The starting design is an antibody Fv modelled against a bacterial DUF4440 domain-containing protein. Its heavy-chain loops lie over a largely acidic helix and the strand preceding it, while its light-chain loops reach the far end of that helix and a neighbouring one. All structures and binding effects here are computed rather than measured, and may be mistaken.

Target sequence: MSGAGLPADAALAAGLEVLERALHAPAVRADPERLDALLDEDFSEIGSSGQCYGRDAALQEIPLERAQVLIESEQYAVWLLADGLAQVRYRSRHYLDGQPQGWVLRSSLWRRHGDGWRMLFHQGTPEAR

Starting design: VH: QVQLQHSGGGLEQPGGSLRISCAASGFTFSDNSMSWVRQAPGKGLQWVSTIMARDGSTHYADSVRGRFTVSRDTSKNMVYLQMNSLRVEDTALYYCVKHGYRTDFWGQGTLVTVSS VL: DIQMTQSPATLSVSPGETVTLSCRASQSIGYDLAWYRHKAGQAPMILVSGKNKRASGAPARFSGSGYGTEFTLTITSLQSEDFAVYYCLQNREFPFTFGQGTKVEVK

Structure prediction before any mutation:
Amino acid sequence: MSGAGLPADAALAAGLEVLERALHAPAVRADPERLDALLDEDFSEIGSSGQCYGRDAALQEIPLERAQVLIESEQYAVWLLADGLAQVRYRSRHYLDGQPQGWVLRSSLWRRHGDGWRMLFHQGTPEAR
Amino acid sequence: QVQLQHSGGGLEQPGGSLRISCAASGFTFSDNSMSWVRQAPGKGLQWVSTIMARDGSTHYADSVRGRFTVSRDTSKNMVYLQMNSLRVEDTALYYCVKHGYRTDFWGQGTLVTVSS
Amino acid sequence: DIQMTQSPATLSVSPGETVTLSCRASQSIGYDLAWYRHKAGQAPMILVSGKNKRASGAPARFSGSGYGTEFTLTITSLQSEDFAVYYCLQNREFPFTFGQGTKVEVK
Repeated sequence: MSGAGLPADAALAAGLEVLERALHAPAVRADPERLDALLDEDFSEIGSSGQCYGRDAALQEIPLERAQVLIESEQYAVWLLADGLAQVRYRSRHYLDGQPQGWVLRSSLWRRHGDGWRMLFHQGTPEAR
Repeated sequence: QVQLQHSGGGLEQPGGSLRISCAASGFTFSDNSMSWVRQAPGKGLQWVSTIMARDGSTHYADSVRGRFTVSRDTSKNMVYLQMNSLRVEDTALYYCVKHGYRTDFWGQGTLVTVSS
Repeated sequence: DIQMTQSPATLSVSPGETVTLSCRASQSIGYDLAWYRHKAGQAPMILVSGKNKRASGAPARFSGSGYGTEFTLTITSLQSEDFAVYYCLQNREFPFTFGQGTKVEVK
């Protein structure tokens, strides 16, 4: 059973996809308090440009994107890596002022926090081709 | 603890150029957006410019767009404001500001005087 | 650009009074409004941030209220350090804009 405990059960997978998609919703992205509730206190990310960002930049700067940034996402897969630690993988693309950007492969780590989950880490890698 | 140390102010003539600087310490510099805010003598506060941490984009007040350039050097923890085509109305005390989620920090300011 | 209008321009009050300052935006800014106190010779101090939350380190006597275009700052039991100029700032969209300020002075 090498890696066999990695696929999340259907309930967990659906729940984490909902949380990941919540971070894409314009209303959530415009609201620092809702972002704060979904991000782990140790949150960090590596953007598709290769730059590293932390919690402060996310809370300060994502709300300034407003409705000019829309996110389309698909092909979700969720893995339970350990008790209280899960990985969400998918692809997404942003629309900037109505213009579609390239697809980016995404990986997020979610860590249990009380009765819920918070995003610990996010990374994007531009899709090949 | 957060520290913002100003330098580079002084006297310049209309049409001239000046660069002012802000040295930052006590926080993760690369993870924070930074702004310049100014106050002309006898006037209120005016936001001048912001440089964003995540994408490096820069934003300017209408009165300075095209004349001022904000930049940063992450290796030196420095924020700069290059001021070109100076006008008398650019005379002000210029503050460097570190933004935070539920607070911010302001430097002491540096005085820029533009007069003939 | 979003214009911010503060009122009154000047307020003369005694220590210990409760005062209310007003700020109006030219278009809706949701909750994206901050309040600052600026004492002469010092850097401005943030008092209230988004969603009318008191900023870290701000005295409990300061409270914000409002949504959309109309906002207030209330100072209960005014202290000596509160005789200063107060600014509102919209940080919803660039260019960020301050109001012109309200001067609170001793009667």

Numbering is sequential along each chain. Heavy-chain D31 hydrogen-bonds to the backbone of target G54, D56 and A57, while heavy-chain N32, S33 and H99 engage target Q60. Heavy-chain R54 lies against target Y53, A57, E61 and I62, and heavy-chain Y101 against target P32, D36 and L59. Heavy-chain M52 and light-chain F94 and F96 surround target L64. Each candidate is built on and compared with the incumbent, the best design so far.

In the light-chain N91Q variant, the predicted interaction with the target is about the same. The asparagine only grazes target L64 and R66, and the glutamine only L64, so this exchange of amides probably has little to act on. The starting design remains the incumbent.

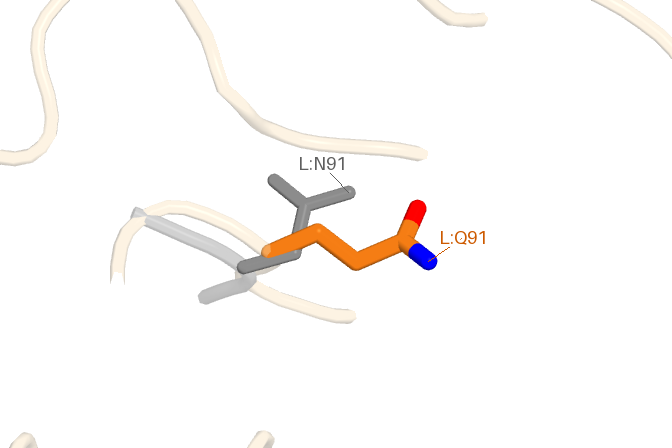
Light-chain N91Q is shown with the old side chain gray and the new one orange; target residues, blue in other close-ups, are too distant to appear. Here and below, any dashes link polar atoms that lie close in one sampled model; only those that persist from model to model count as bonds in the text.

Heavy-chain D31W is predicted to be a strongly affinity-enhancing change. The aspartate hydrogen-bonds to the target backbone but sits near the like charge of target D56. Tryptophan instead spreads over target S44, C52, Y53 and G54, and heavy-chain K98 gains a salt bridge to target D56. Covering the strands and relieving repulsion apparently outweigh the lost polar contacts, including some to target Q60 and E45. This candidate becomes the incumbent.

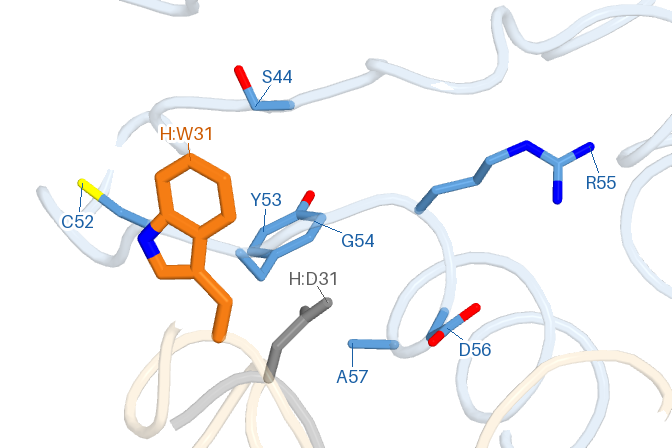
Heavy-chain D31W is shown with target S44, C52, Y53, G54 and D56.

The model suggests that heavy-chain N32S + light-chain F94Y + light-chain F96Y leaves affinity lower than before. Both phenylalanines rest on target L64, whereas the tyrosines scarcely reach it, and heavy-chain H99 loses its backbone hydrogen bond to target Q60. Heavy-chain position 32 is peripheral with either residue, so poorer nonpolar packing is a plausible cause. The incumbent stands.

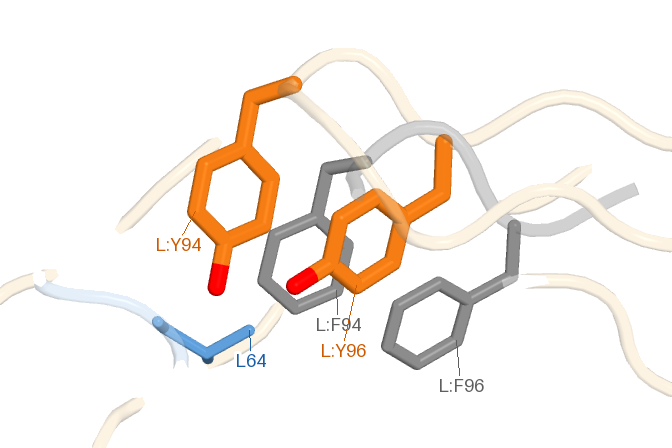
Light-chain F94Y + F96Y is shown with target L64.

The heavy-chain R54T + heavy-chain G100A + light-chain E93D substitutions reduce predicted affinity. Threonine keeps target Y53 and E61 but gives up arginine's packing with A57 and I62 and its salt bridge to E65. The alanine adds contact with target D56, and the aspartate only brushes target R66. New polar contacts elsewhere seem not to compensate for the shorter side chain, and none of the substitutions is kept.

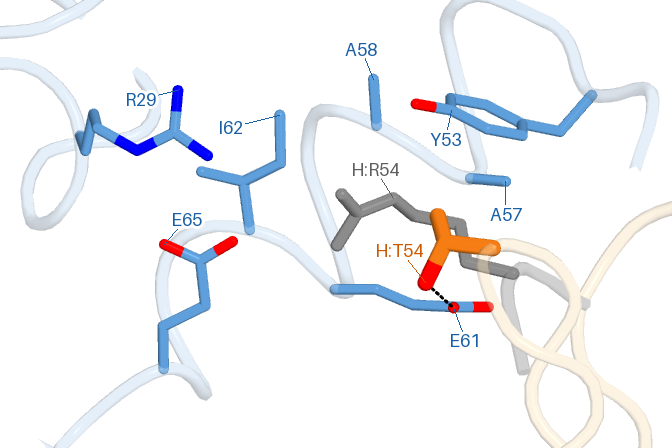
Heavy-chain R54T is shown with target Y53, A57, E61, I62 and E65.

In the heavy-chain R54Y + K98S variant, the modelled interaction is greatly weakened. The substitutions remove positive charges that pair with target E65 and D56, respectively, which may matter on so acidic a surface. The candidate cannot be placed reliably, so its new contacts are unknown, and it is set aside.

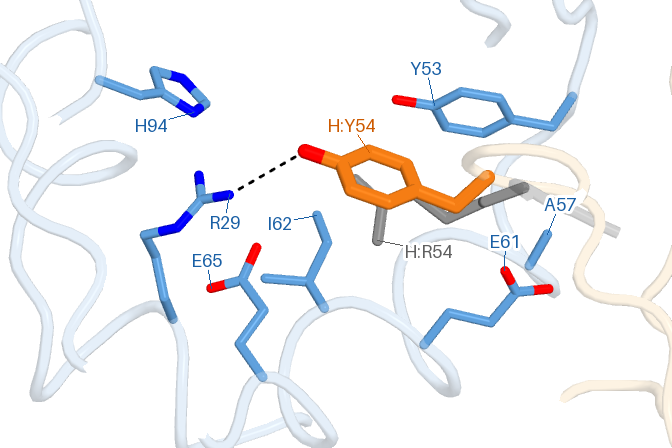
Heavy-chain R54Y is shown with target R29, Y53, E61, I62 and E65.

Heavy-chain R54Y + light-chain R92G + light-chain F96R is computed to be a strongly affinity-reducing change. It replaces the well-packed heavy-chain arginine, alters a residue whose backbone bonds to target R66, and puts a charge where phenylalanine meets target L64. No dependable pose emerges to distinguish these possible causes, and the incumbent is unchanged.

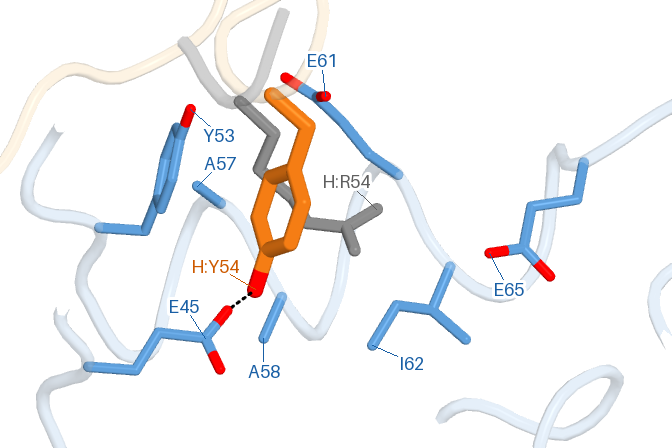
Heavy-chain R54Y is shown with target E45, Y53, A57, E61 and I62.

The model suggests that heavy-chain M52F + G56D leaves affinity higher than before. Phenylalanine covers target E61 and L64 as methionine does, but with a more rigid, flat surface. The aspartate hydrogen-bonds to target Q51, where glycine makes no lasting contact. Either could account for the gain, which comes although light-chain R92 loses its bond to target R66. Both substitutions are carried forward.

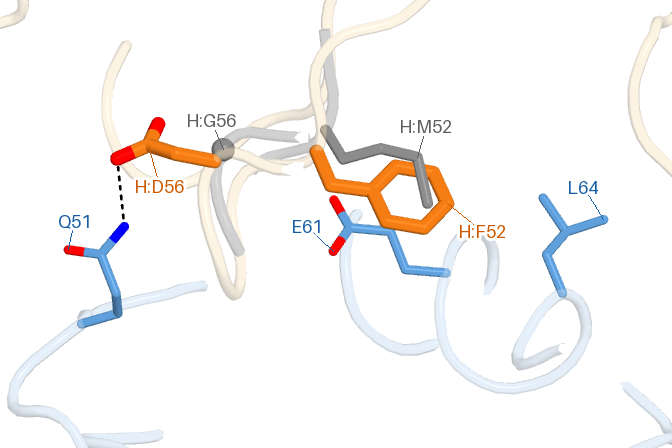
Heavy-chain M52F + G56D is shown with target Q51, E61 and L64.

The heavy-chain N32R + D56N substitutions are expected to reduce affinity. Arginine forms a salt bridge to target D56, but heavy-chain K98 loses its own, so there may be little net benefit. The new asparagine does not retain the aspartate's hydrogen bond to target Q51. Despite an added bridge from heavy-chain R102 to target E33, the incumbent stays.

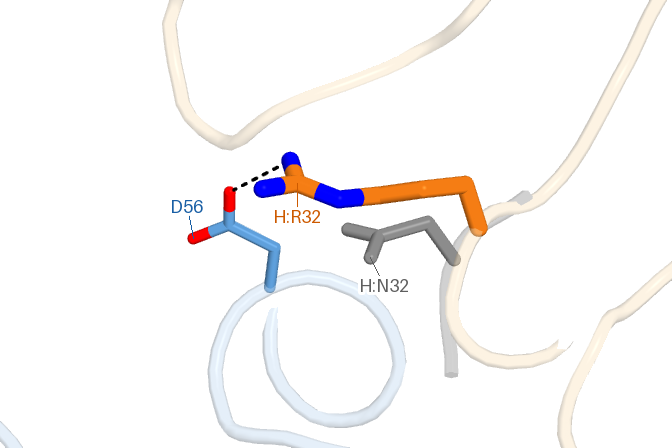
Heavy-chain N32R is shown with target D56.

In the heavy-chain S33R + Y101G variant, the predicted interaction is weakened. Arginine retains serine's hydrogen bond to target Q60 and adds packing with E61. Glycine keeps a backbone bond to target D56 but has no ring to cover P32, D36 and L59, a likely cost. Heavy-chain K98 and H99 also lose contacts, and the candidate is dropped.

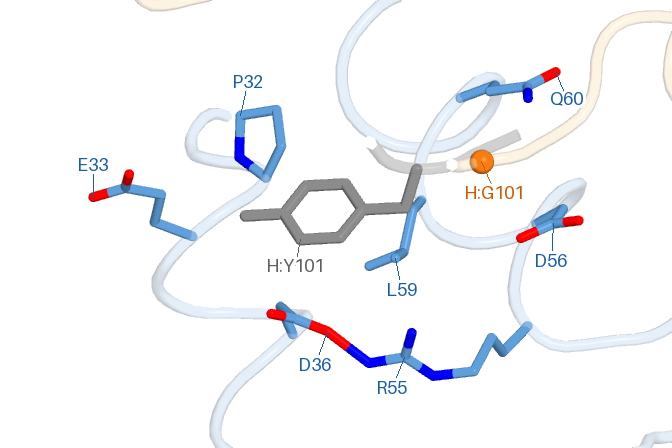
Heavy-chain Y101G is shown with target P32, D36, D56 and L59.

Heavy-chain F52Y + H99L is modelled as an affinity-reducing change. Tyrosine still rests on target E61 and L64, while leucine trades histidine's packing against target Q60 for a backbone hydrogen bond. Target E33 exchanges its bridge to light-chain K51 for bonds to heavy-chain Y101 and R102. These contacts do not clearly explain the decline. The incumbent is retained.

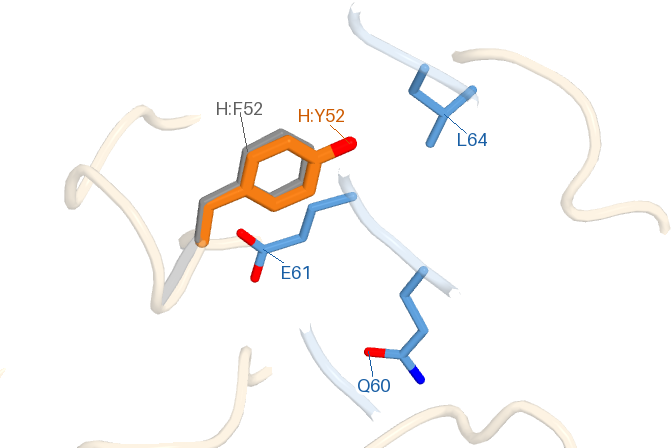
Heavy-chain F52Y is shown with target Q60, E61 and L64.

The model suggests that heavy-chain F52H + Y101K leaves affinity far lower than before. Histidine loses the contact with target L64. Lysine pairs with target D36, but abandons P32 and L59 and approaches the positive charge of target R55. A salt bridge appears to be poor compensation for the nonpolar packing lost at these sites, and neither substitution is adopted.

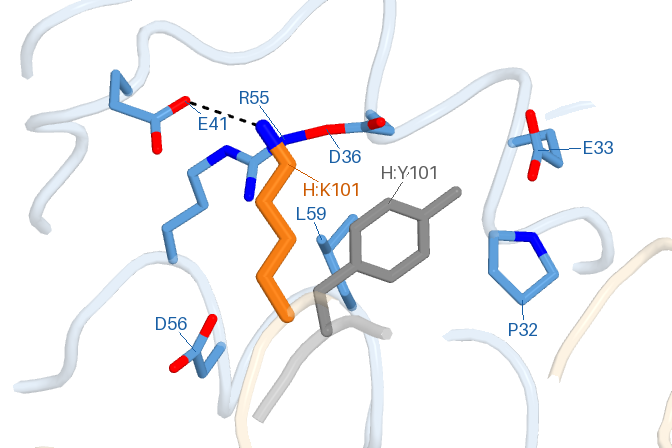
Heavy-chain Y101K is shown with target P32, D36, R55 and L59.

The heavy-chain N32Y + heavy-chain Y101W + light-chain D32V substitutions enhance predicted affinity. The new tyrosine lies against target D56, which asparagine hardly reaches. Tryptophan keeps target P32, D36 and L59 and extends its packing to E33 and D56, while valine just brushes target P32. Heavy-chain R102 gains a bridge to target E33 as heavy-chain K98 and light-chain K51 lose their salt bridges. Broader aromatic coverage is a plausible explanation, though no substitution is tested alone. All three enter the incumbent.

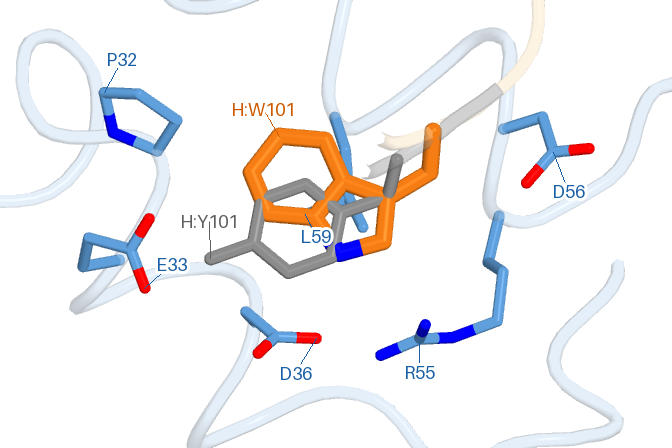
Heavy-chain Y101W is shown with target P32, E33, D36, D56 and L59.

In the heavy-chain S33K + R54P + G100P variant, the computed interaction is greatly weakened. The serine hydrogen-bonds to target E61, and the arginine and glycine backbones to target E61 and Q60, respectively. Proline restricts the backbone and lacks an amide hydrogen, and lysine may crowd the serine's site, but without a reliable pose these remain conjectures. The incumbent stands.

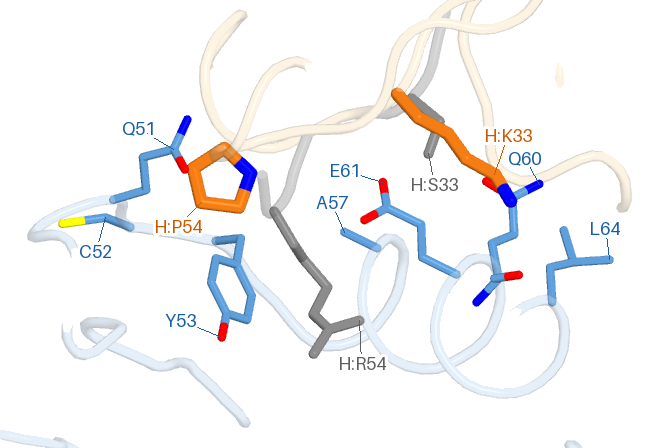
Heavy-chain R54P + S33K, laid onto the earlier design's pose, is shown with target Y53, A57, Q60 and E61.

Heavy-chain S33W + R54T + D55G is predicted to be a strongly affinity-reducing change. Tryptophan trades serine's hydrogen bond to target E61 for one to Q60 and adds packing, while glycine removes a negative charge near target E61. Threonine again forfeits target A57 and I62. That loss may contribute, but the contacts do not explain so large a decline. The candidate is not kept.

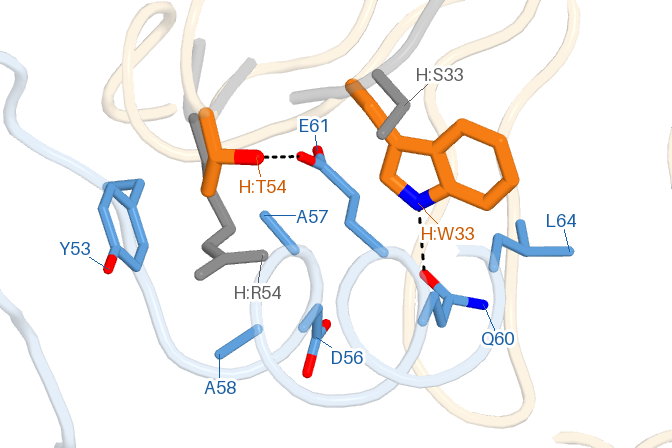
Heavy-chain R54T + S33W is shown with target Y53, A57, Q60, E61 and L64.

The model suggests that heavy-chain F52K leaves affinity lower than before. Lysine touches target E61 without forming a salt bridge and no longer covers L64. Heavy-chain S33 and W101 also lose contacts with target E61 and E33, respectively. This single substitution implies that a nonpolar ring suits the site better than a positive charge, and phenylalanine stays.

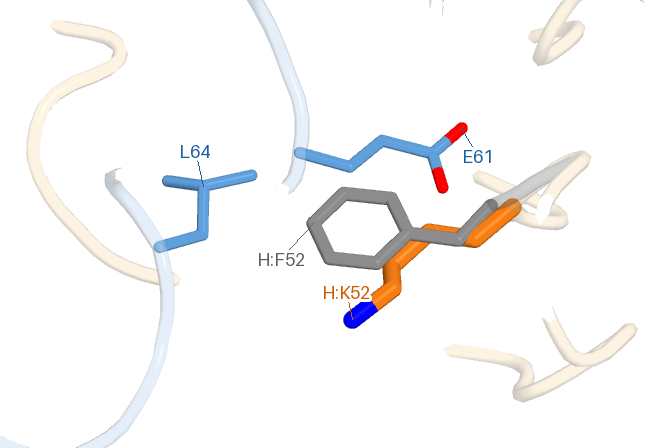
Heavy-chain F52K is shown with target E61 and L64.

The heavy-chain F52R + R54L substitutions sharply reduce modelled affinity. The new arginine bridges to target E61, but target L64 loses its packing with both this position and light-chain F96. Leucine keeps target Y53, A57 and E61 but misses I62. Uncovering these nonpolar residues probably costs more than the new polar contacts return, and the incumbent is unchanged.

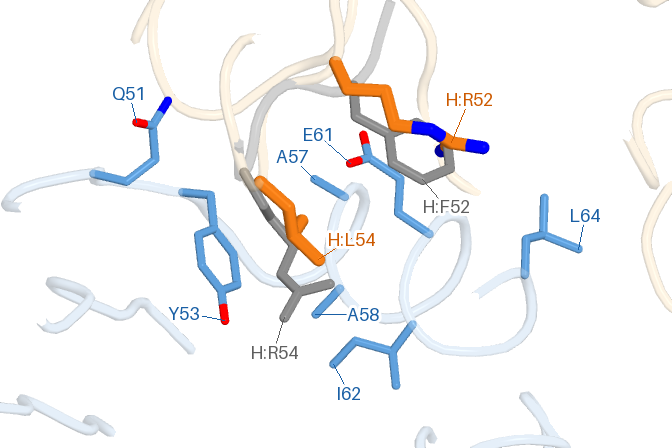
Heavy-chain R54L + F52R is shown with target Y53, A57, E61, I62 and L64.

The best design overall carries heavy-chain D31W + N32Y + M52F + G56D + Y101W and light-chain D32V. It is predicted to bind far better than the starting design, with a confidently modelled interface.

Final design: VH: QVQLQHSGGGLEQPGGSLRISCAASGFTFSWYSMSWVRQAPGKGLQWVSTIFARDDSTHYADSVRGRFTVSRDTSKNMVYLQMNSLRVEDTALYYCVKHGWRTDFWGQGTLVTVSS VL: DIQMTQSPATLSVSPGETVTLSCRASQSIGYVLAWYRHKAGQAPMILVSGKNKRASGAPARFSGSGYGTEFTLTITSLQSEDFAVYYCLQNREFPFTFGQGTKVEVK

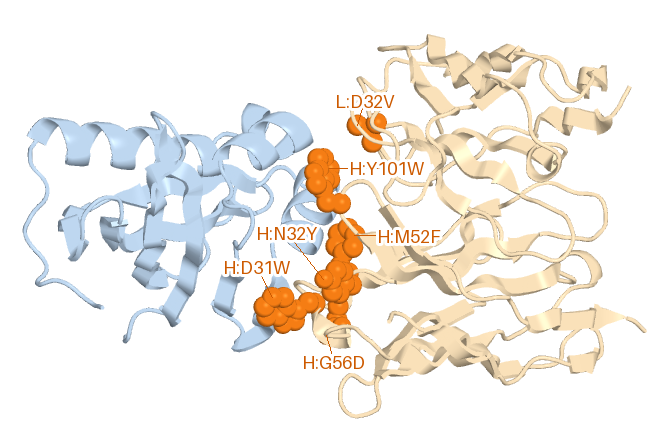
The whole final complex is shown with the target pale blue, the binder pale orange and side chains that differ from the start as orange spheres.

Against this target, the predictions favor broad aromatic packing supported by hydrogen bonds. The clearest preferences are tryptophan at heavy-chain 31, over target S44 and C52 to G54, and phenylalanine at heavy-chain 52, over target E61 and L64. Evidence from combined substitutions also favors tryptophan at heavy-chain 101 against target P32, D36 and L59, tyrosine at heavy-chain 32 against target D56, aspartate at heavy-chain 56 bonded to target Q51, and phenylalanines at light-chain 94 and 96 around target L64. Heavy-chain 54 appears best left as arginine, long enough to span target Y53 and I62: every candidate replacing it fares worse, though always alongside other substitutions. Small residues at heavy-chain 33 and 100, with histidine at 99, maintain the contacts to target Q60 and E61.

The predictions disfavor aspartate at heavy-chain 31, more polar side chains around target L64, loss of the ring at heavy-chain 101 and, more tentatively, bulk at heavy-chain 33 or proline where the backbone bonds to the target. Although the surface is acidic, no candidate that introduces a lysine or arginine improves predicted affinity, so nonpolar packing is best not traded for a salt bridge.